Researcher: The target is L-rhamnose mutarotase from Lentisphaera: MSEAIYGSTNPKESLDKDSVQRFGSMVELDLEKEAYYRELHANVWEGVQAKIHECNIRNYNIFVAPINGKKYLFSFFEYVGTDLEADMGKFPQDEETLRWWKETDPCQKRVEGTPDGEQWLGLERVFYQA

The starting minibinder is: SRDLLEIAKAKKLPAGERAFYMLYLEVKEELERLGGSGDVEEVVDETVKKYYPQYFSSISFEEVKEVIVEYFQ

Modeller: All structures and binding effects here are computed, not measured.

Researcher: What does E26A/Y55T do, in the binder's second and third helices?

Modeller: It is predicted to be damaging, so the starting design remains the running best. The binder's Glu26 forms a salt bridge with target Lys102, while its Tyr55 lies against target Asp105 and hydrogen-bonds to it and to the Gly117 backbone. Both replacements are shorter and may not reach, but the mutant cannot be placed reliably enough to tell.

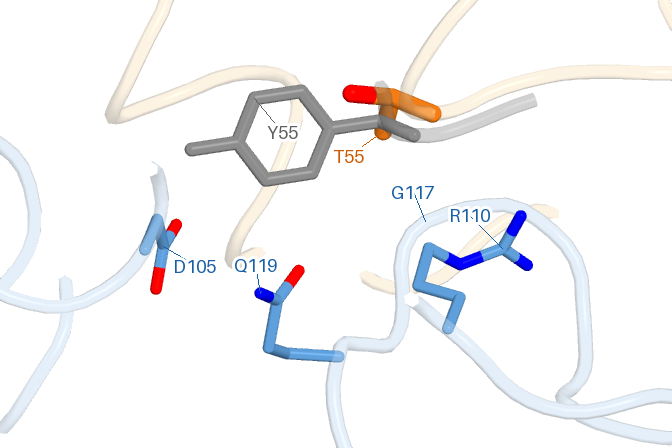
Y55T near target Asp105, Arg110, Gly117 and Gln119, with the old side chain gray, the new one orange and target residues blue. In every panel, a dashed line is a polar contact in that particular model; the text follows the consensus of the predictions, so the two can differ.

Researcher: And G16Y/S58K, both in binder loops?

Modeller: Predicted affinity is higher, and this becomes the running best. Gly16 only grazes the target loop, whereas Tyr16 rests against its Asp116 and Gly117. Lys58 keeps the serine's backbone hydrogen bond to Asp116 and swaps a side-chain bond for packing, bringing a positive charge near that acid. Covering this loop may outweigh the losses, which include binder Ala19's backbone bond to Gly117.

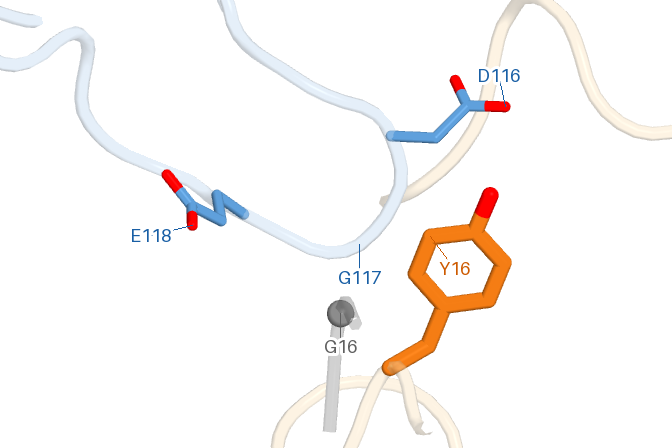
G16Y beside target Asp116, Gly117 and Glu118.

Researcher: What about L25F in the second helix, with S57K in the loop after the third?

Modeller: The pair is predicted to be advantageous and is carried forward. Leu25 touches Leu98 and Arg99 on a target helix, and the larger phenylalanine extends to Glu95. A ring plausibly suits this surface, made of a leucine and the carbon stems of charged residues. Lys57 gives up the serine's side-chain bond to target Asp116 but keeps the backbone one. Either substitution could be responsible.

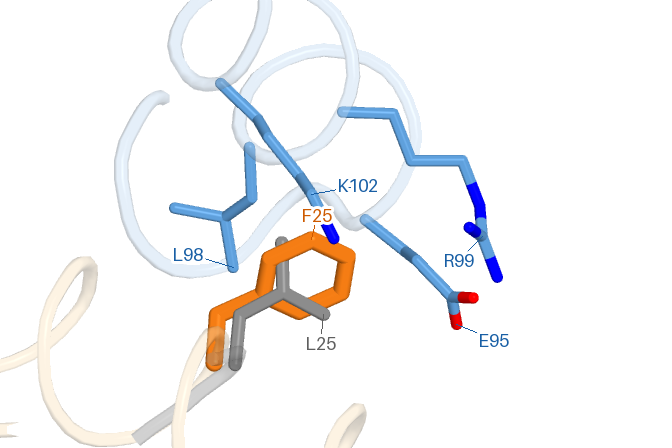
L25F with target Glu95, Leu98, Arg99 and Lys102.

Researcher: How does E26D/Y55H/K57L compare?

Modeller: Its predicted affinity is much lower, so the running best stands. Asp26 keeps the salt bridge to target Lys102 but no longer lies against it. His55 has no lasting contact where tyrosine held target Asp105 and Gly117. Leu57 loses the backbone bond to Asp116 and leans on the target's Gly117 and Gln119 instead. Keeping a charge pair apparently cannot offset these combined changes.

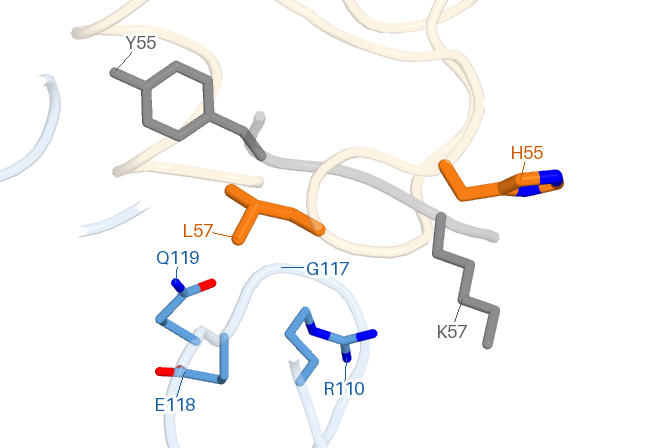
Y55H and K57L near target Arg110, Gly117, Glu118 and Gln119, with the old binder laid onto the new pose.

Researcher: What happens with Y21I/Q54K, in the second and third helices?

Modeller: This is predicted to be severely damaging and is dropped. In the running best, Tyr21 sits against target Pro92, and Gln54 against target Asp105 and Pro106. Aromatic rings pair well with proline, which a branched isoleucine may not match. That is only a guess, since the mutant has no dependable modelled position on the target.

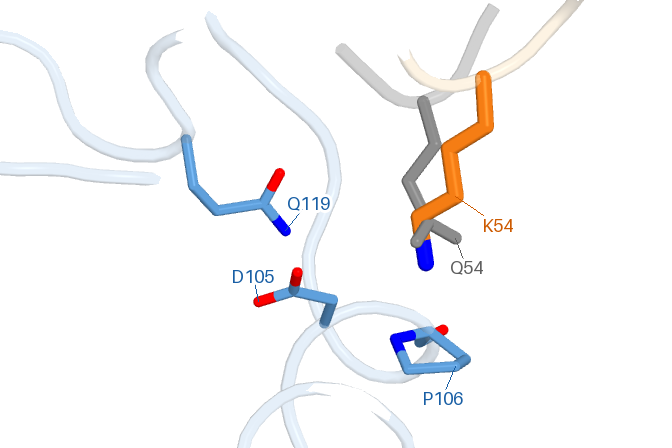
Q54K near target Asp105, Pro106 and Gln119.

Researcher: Does Y16W/E29Y change anything?

Modeller: It is predicted to be tolerated, with about the same affinity, and is not adopted. Trp16 covers target Asp116 and Gly117 as tyrosine does, adding a hydrogen bond to the Asp116 backbone. In the second helix, Glu29 has salt bridges to target Arg99 and Lys102 but sits near the like-charged Glu95. Tyr29 replaces both attraction and repulsion with packing against Lys102, so gains and losses may cancel.

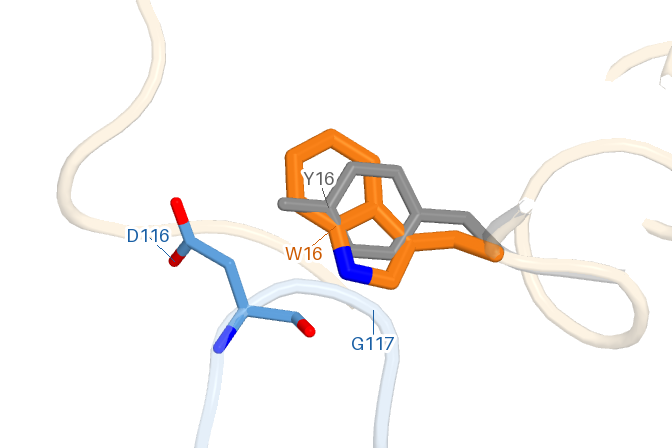
Y16W beside target Asp116 and Gly117.

Researcher: And E26L/Q54K?

Modeller: Predicted affinity is essentially unchanged, and the running best stays. Leu26 loses the salt bridge but still lies against target Lys102, suggesting that nonpolar contact with the lysine's stem can serve. Lys54 leaves target Asp105 and Pro106 for hydrogen bonds with Gln108 and Gln119. Since Q54K is accommodated here, Y21I looks the likelier cause of the earlier loss.

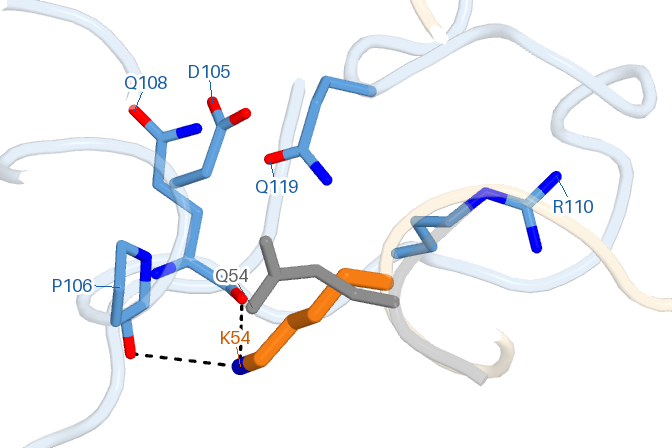
Q54K among target Asp105, Pro106, Gln108, Arg110 and Gln119.

Researcher: What if Y16G/F25L/K58S restores those starting residues?

Modeller: Predicted affinity falls sharply, so the reversions are discarded. Gly16 makes a backbone bond to target Asp116 but has no ring to cover the loop. Leu25 touches the same target residues as phenylalanine, Ser58 keeps the backbone bond to Asp116, and binder Ala19 regains its bond to Gly117. The contacts alone hardly explain so large a drop, though smaller side chains may bury less surface.

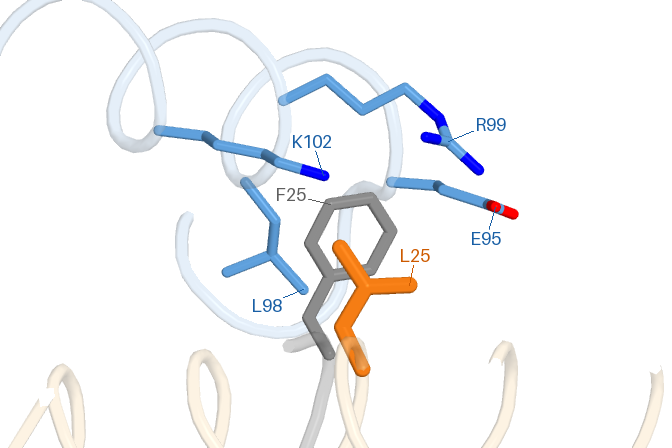
F25L with target Glu95, Leu98, Arg99 and Lys102.

Researcher: How does F25Q/I59A fare?

Modeller: It is predicted to be highly damaging and is not kept. Gln25 retains contact with target Leu98 but lets go of Glu95 and Arg99. In the binder's loop, Ala59 makes the same backbone bond to target Asp116 as isoleucine. The visible loss is therefore at position 25, where a flexible polar amide probably covers less than a ring, although shrinking Ile59 could also affect the binder's fold.

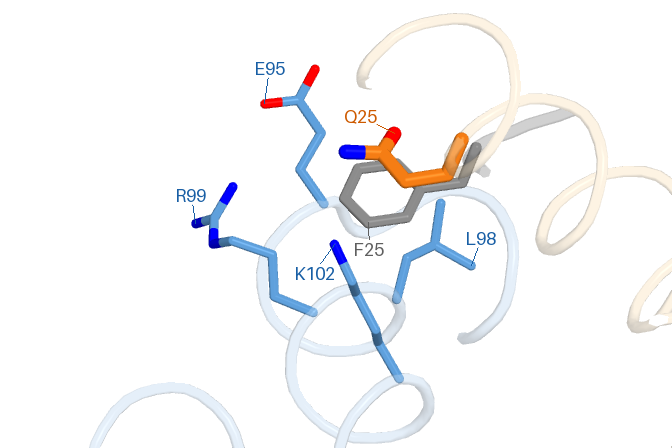
F25Q facing target Glu95, Leu98, Arg99 and Lys102.

Researcher: What about E26Q/E29W/K57H?

Modeller: Predicted affinity is lower, leaving the running best in place. Gln26 trades its predecessor's salt bridge and packing with target Lys102 for a hydrogen bond. Trp29 gives up the glutamate's salt bridges, spreads over target Leu98, Arg99 and Lys102, and hydrogen-bonds to Glu95. His57 keeps the backbone bond to target Asp116. Binder Phe25 loses Arg99, so the tryptophan may be competing for surface already in use.

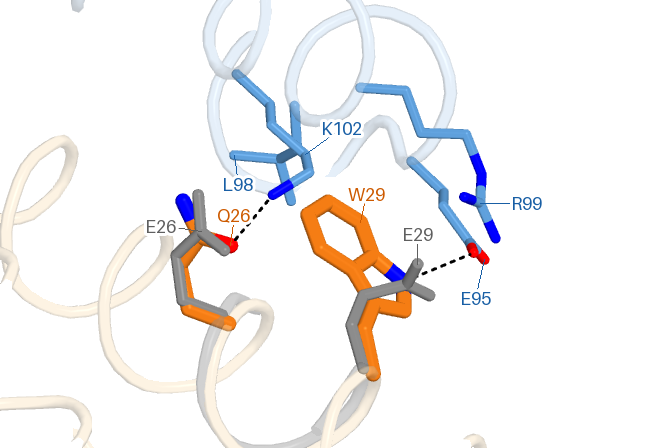
E29W and E26Q with target Glu95, Leu98, Arg99 and Lys102.

Researcher: And A8I/D45E/Q54K, in the first and third helices?

Modeller: This combination is predicted to be advantageous and becomes the running best. Positions 8 and 45 make no lasting target contact before or after. Lys54 leaves target Asp105 and Pro106, and its backbone bonds to Arg110. Elsewhere, binder Tyr16 gains a hydrogen bond to Asp116, and Phe25 and Glu29 settle against Lys102, while Tyr55 loses Asp105. A small shift in seating may explain the gain, but no single substitution can be credited.

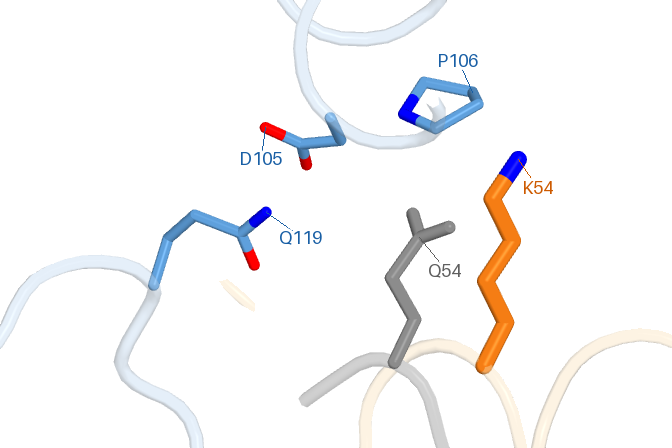
Q54K beside target Asp105, Pro106 and Gln119.

Researcher: What does Y16A/F25L do?

Modeller: Predicted affinity is far lower, and the mutant is set aside. Ala16 merely brushes target Asp116 and Gly117, losing the tyrosine's packing and hydrogen bond. Leu25 holds target Leu98 and Arg99 but not Glu95 or Lys102. A new bond from binder Tyr24 to Glu95 does not make up for this. Removing both rings again suggests that at least one matters greatly.

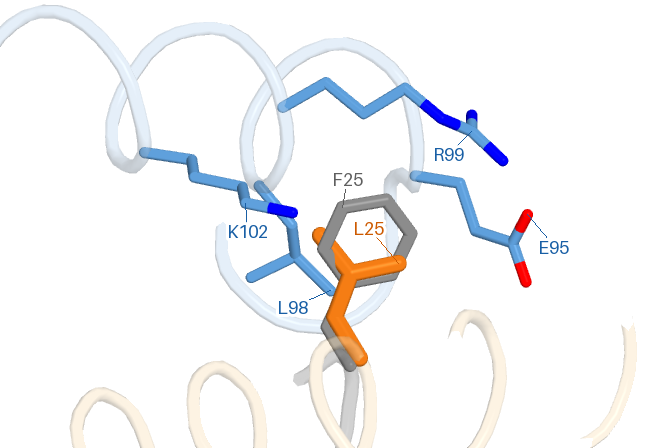
F25L opposite target Glu95, Leu98, Arg99 and Lys102.

Researcher: And R18I/F25E, both in the second helix?

Modeller: The pair is predicted to be severely damaging, so nothing carries forward. Arg18 lies against target Trp101 and Gln119 and forms a salt bridge with Asp105, which isoleucine cannot do. Glu25 would put a negative charge where the ring covers target Leu98, close to Glu95. Either could be costly, but the modelled complex is too uncertain to show new contacts.

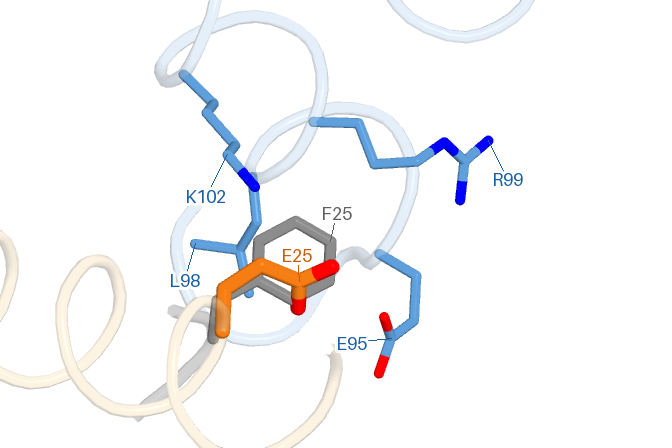
F25E near target Glu95, Leu98, Arg99 and Lys102.

Researcher: How about R18L/K57G?

Modeller: Its predicted affinity is much lower, and the running best holds. Leu18 keeps target Trp101 and reaches Pro92, but loses Gln119 and the Asp105 salt bridge. Gly57 preserves the backbone bond to target Asp116, while binder Ile59 loses its own. Arginine probably suits this spot because it combines a long stem for the tryptophan with a charge for the aspartate, though glycine may also loosen the binder's loop.

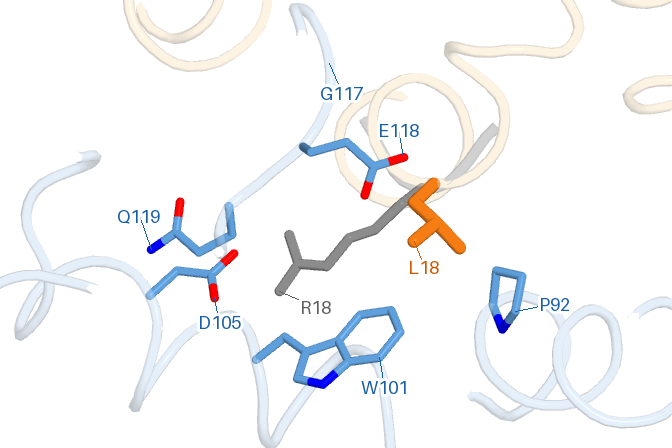
R18L among target Pro92, Trp101, Asp105, Gly117, Glu118 and Gln119.

Researcher: What happens with K12G/E26F?

Modeller: Predicted affinity is higher, making this the running best. Position 12, in a binder loop, stays clear of the target. Phe26 gives up the salt bridge but lies against target Lys102, whose stem and charge can both suit an aromatic face. Binder Tyr24 now touches Leu98, and Tyr55 regains Asp105. Together with the Leu26 mutant, this suggests the salt bridge is dispensable, although Gly12 could contribute indirectly.

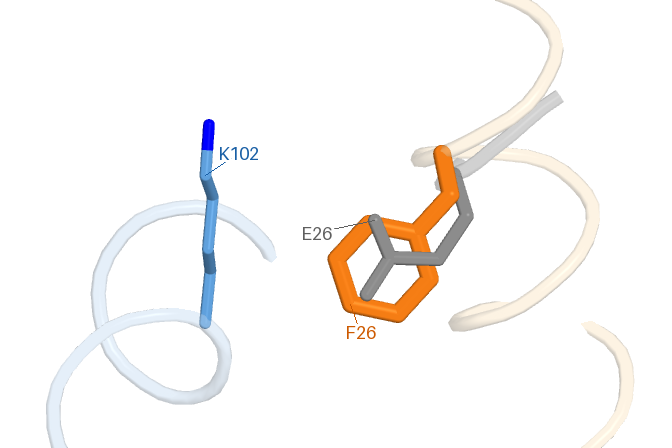
E26F beside target Lys102.

Researcher: And F25H/K28P, in the second helix?

Modeller: This is predicted to be strongly damaging and is not retained. The smaller, more polar His25 keeps target Leu98 and Lys102 but loses Glu95 and Arg99. Pro28 removes the lysine's salt bridge to Glu95 and, lacking a backbone amide hydrogen, may distort the helix. Binder Tyr24 also comes away from Leu98.

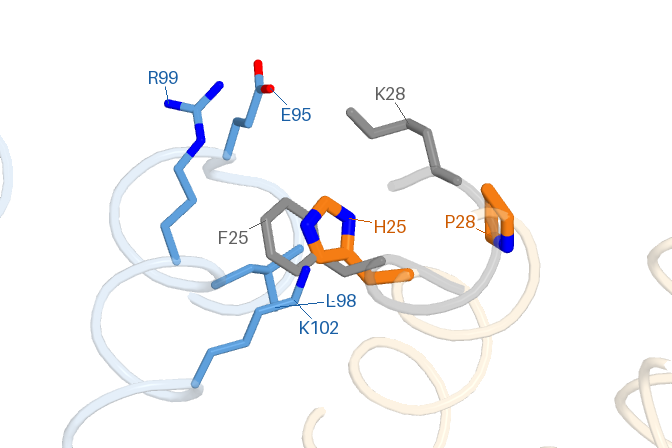
F25H and K28P with target Glu95, Leu98, Arg99 and Lys102.

Researcher: Which design is best overall?

Modeller: The one carrying A8I/K12G/G16Y/L25F/E26F/D45E/Q54K/S57K/S58K. Its predicted affinity is far higher than the starting design's, and its interface is modelled with confidence.

Its sequence is: SRDLLEIIKAKGLPAYERAFYMLYFFVKEELERLGGSGDVEEVVEETVKKYYPKYFKKISFEEVKEVIVEYFQ

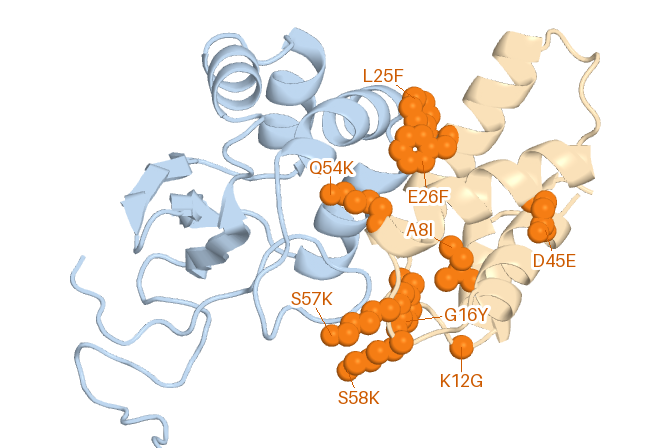
The whole final complex, with the target pale blue, the binder pale orange and side chains that differ from the start as orange spheres.

Researcher: What does this target want from a binder?

Modeller: The predictions favor a binder helix that lays aromatic and nonpolar side chains along the target's helical face: Tyr21 on Pro92, Met22 on Leu98 and Trp101, Phe25 across Glu95, Leu98, Arg99 and Lys102, and Phe26 on Lys102. Around these, the best design pairs Arg18 with target Asp105, Lys28 with Glu95 and Glu29 with Lys102, though position 29 appears more adaptable.

At the target's Asp116 and Gly117 loop, they favor a large ring at binder position 16, with backbone hydrogen bonds from positions 57 and 58. Nearby, binder Tyr55 meets Asp105 and the Lys54 backbone meets Arg110.

They disfavor smaller or polar replacements for Phe25, stripping the ring from position 16, replacing Arg18 with a nonpolar residue, shrinking Tyr21 or Tyr55, and proline in the contact helix. Each of these came with other substitutions, so their individual costs remain inferences.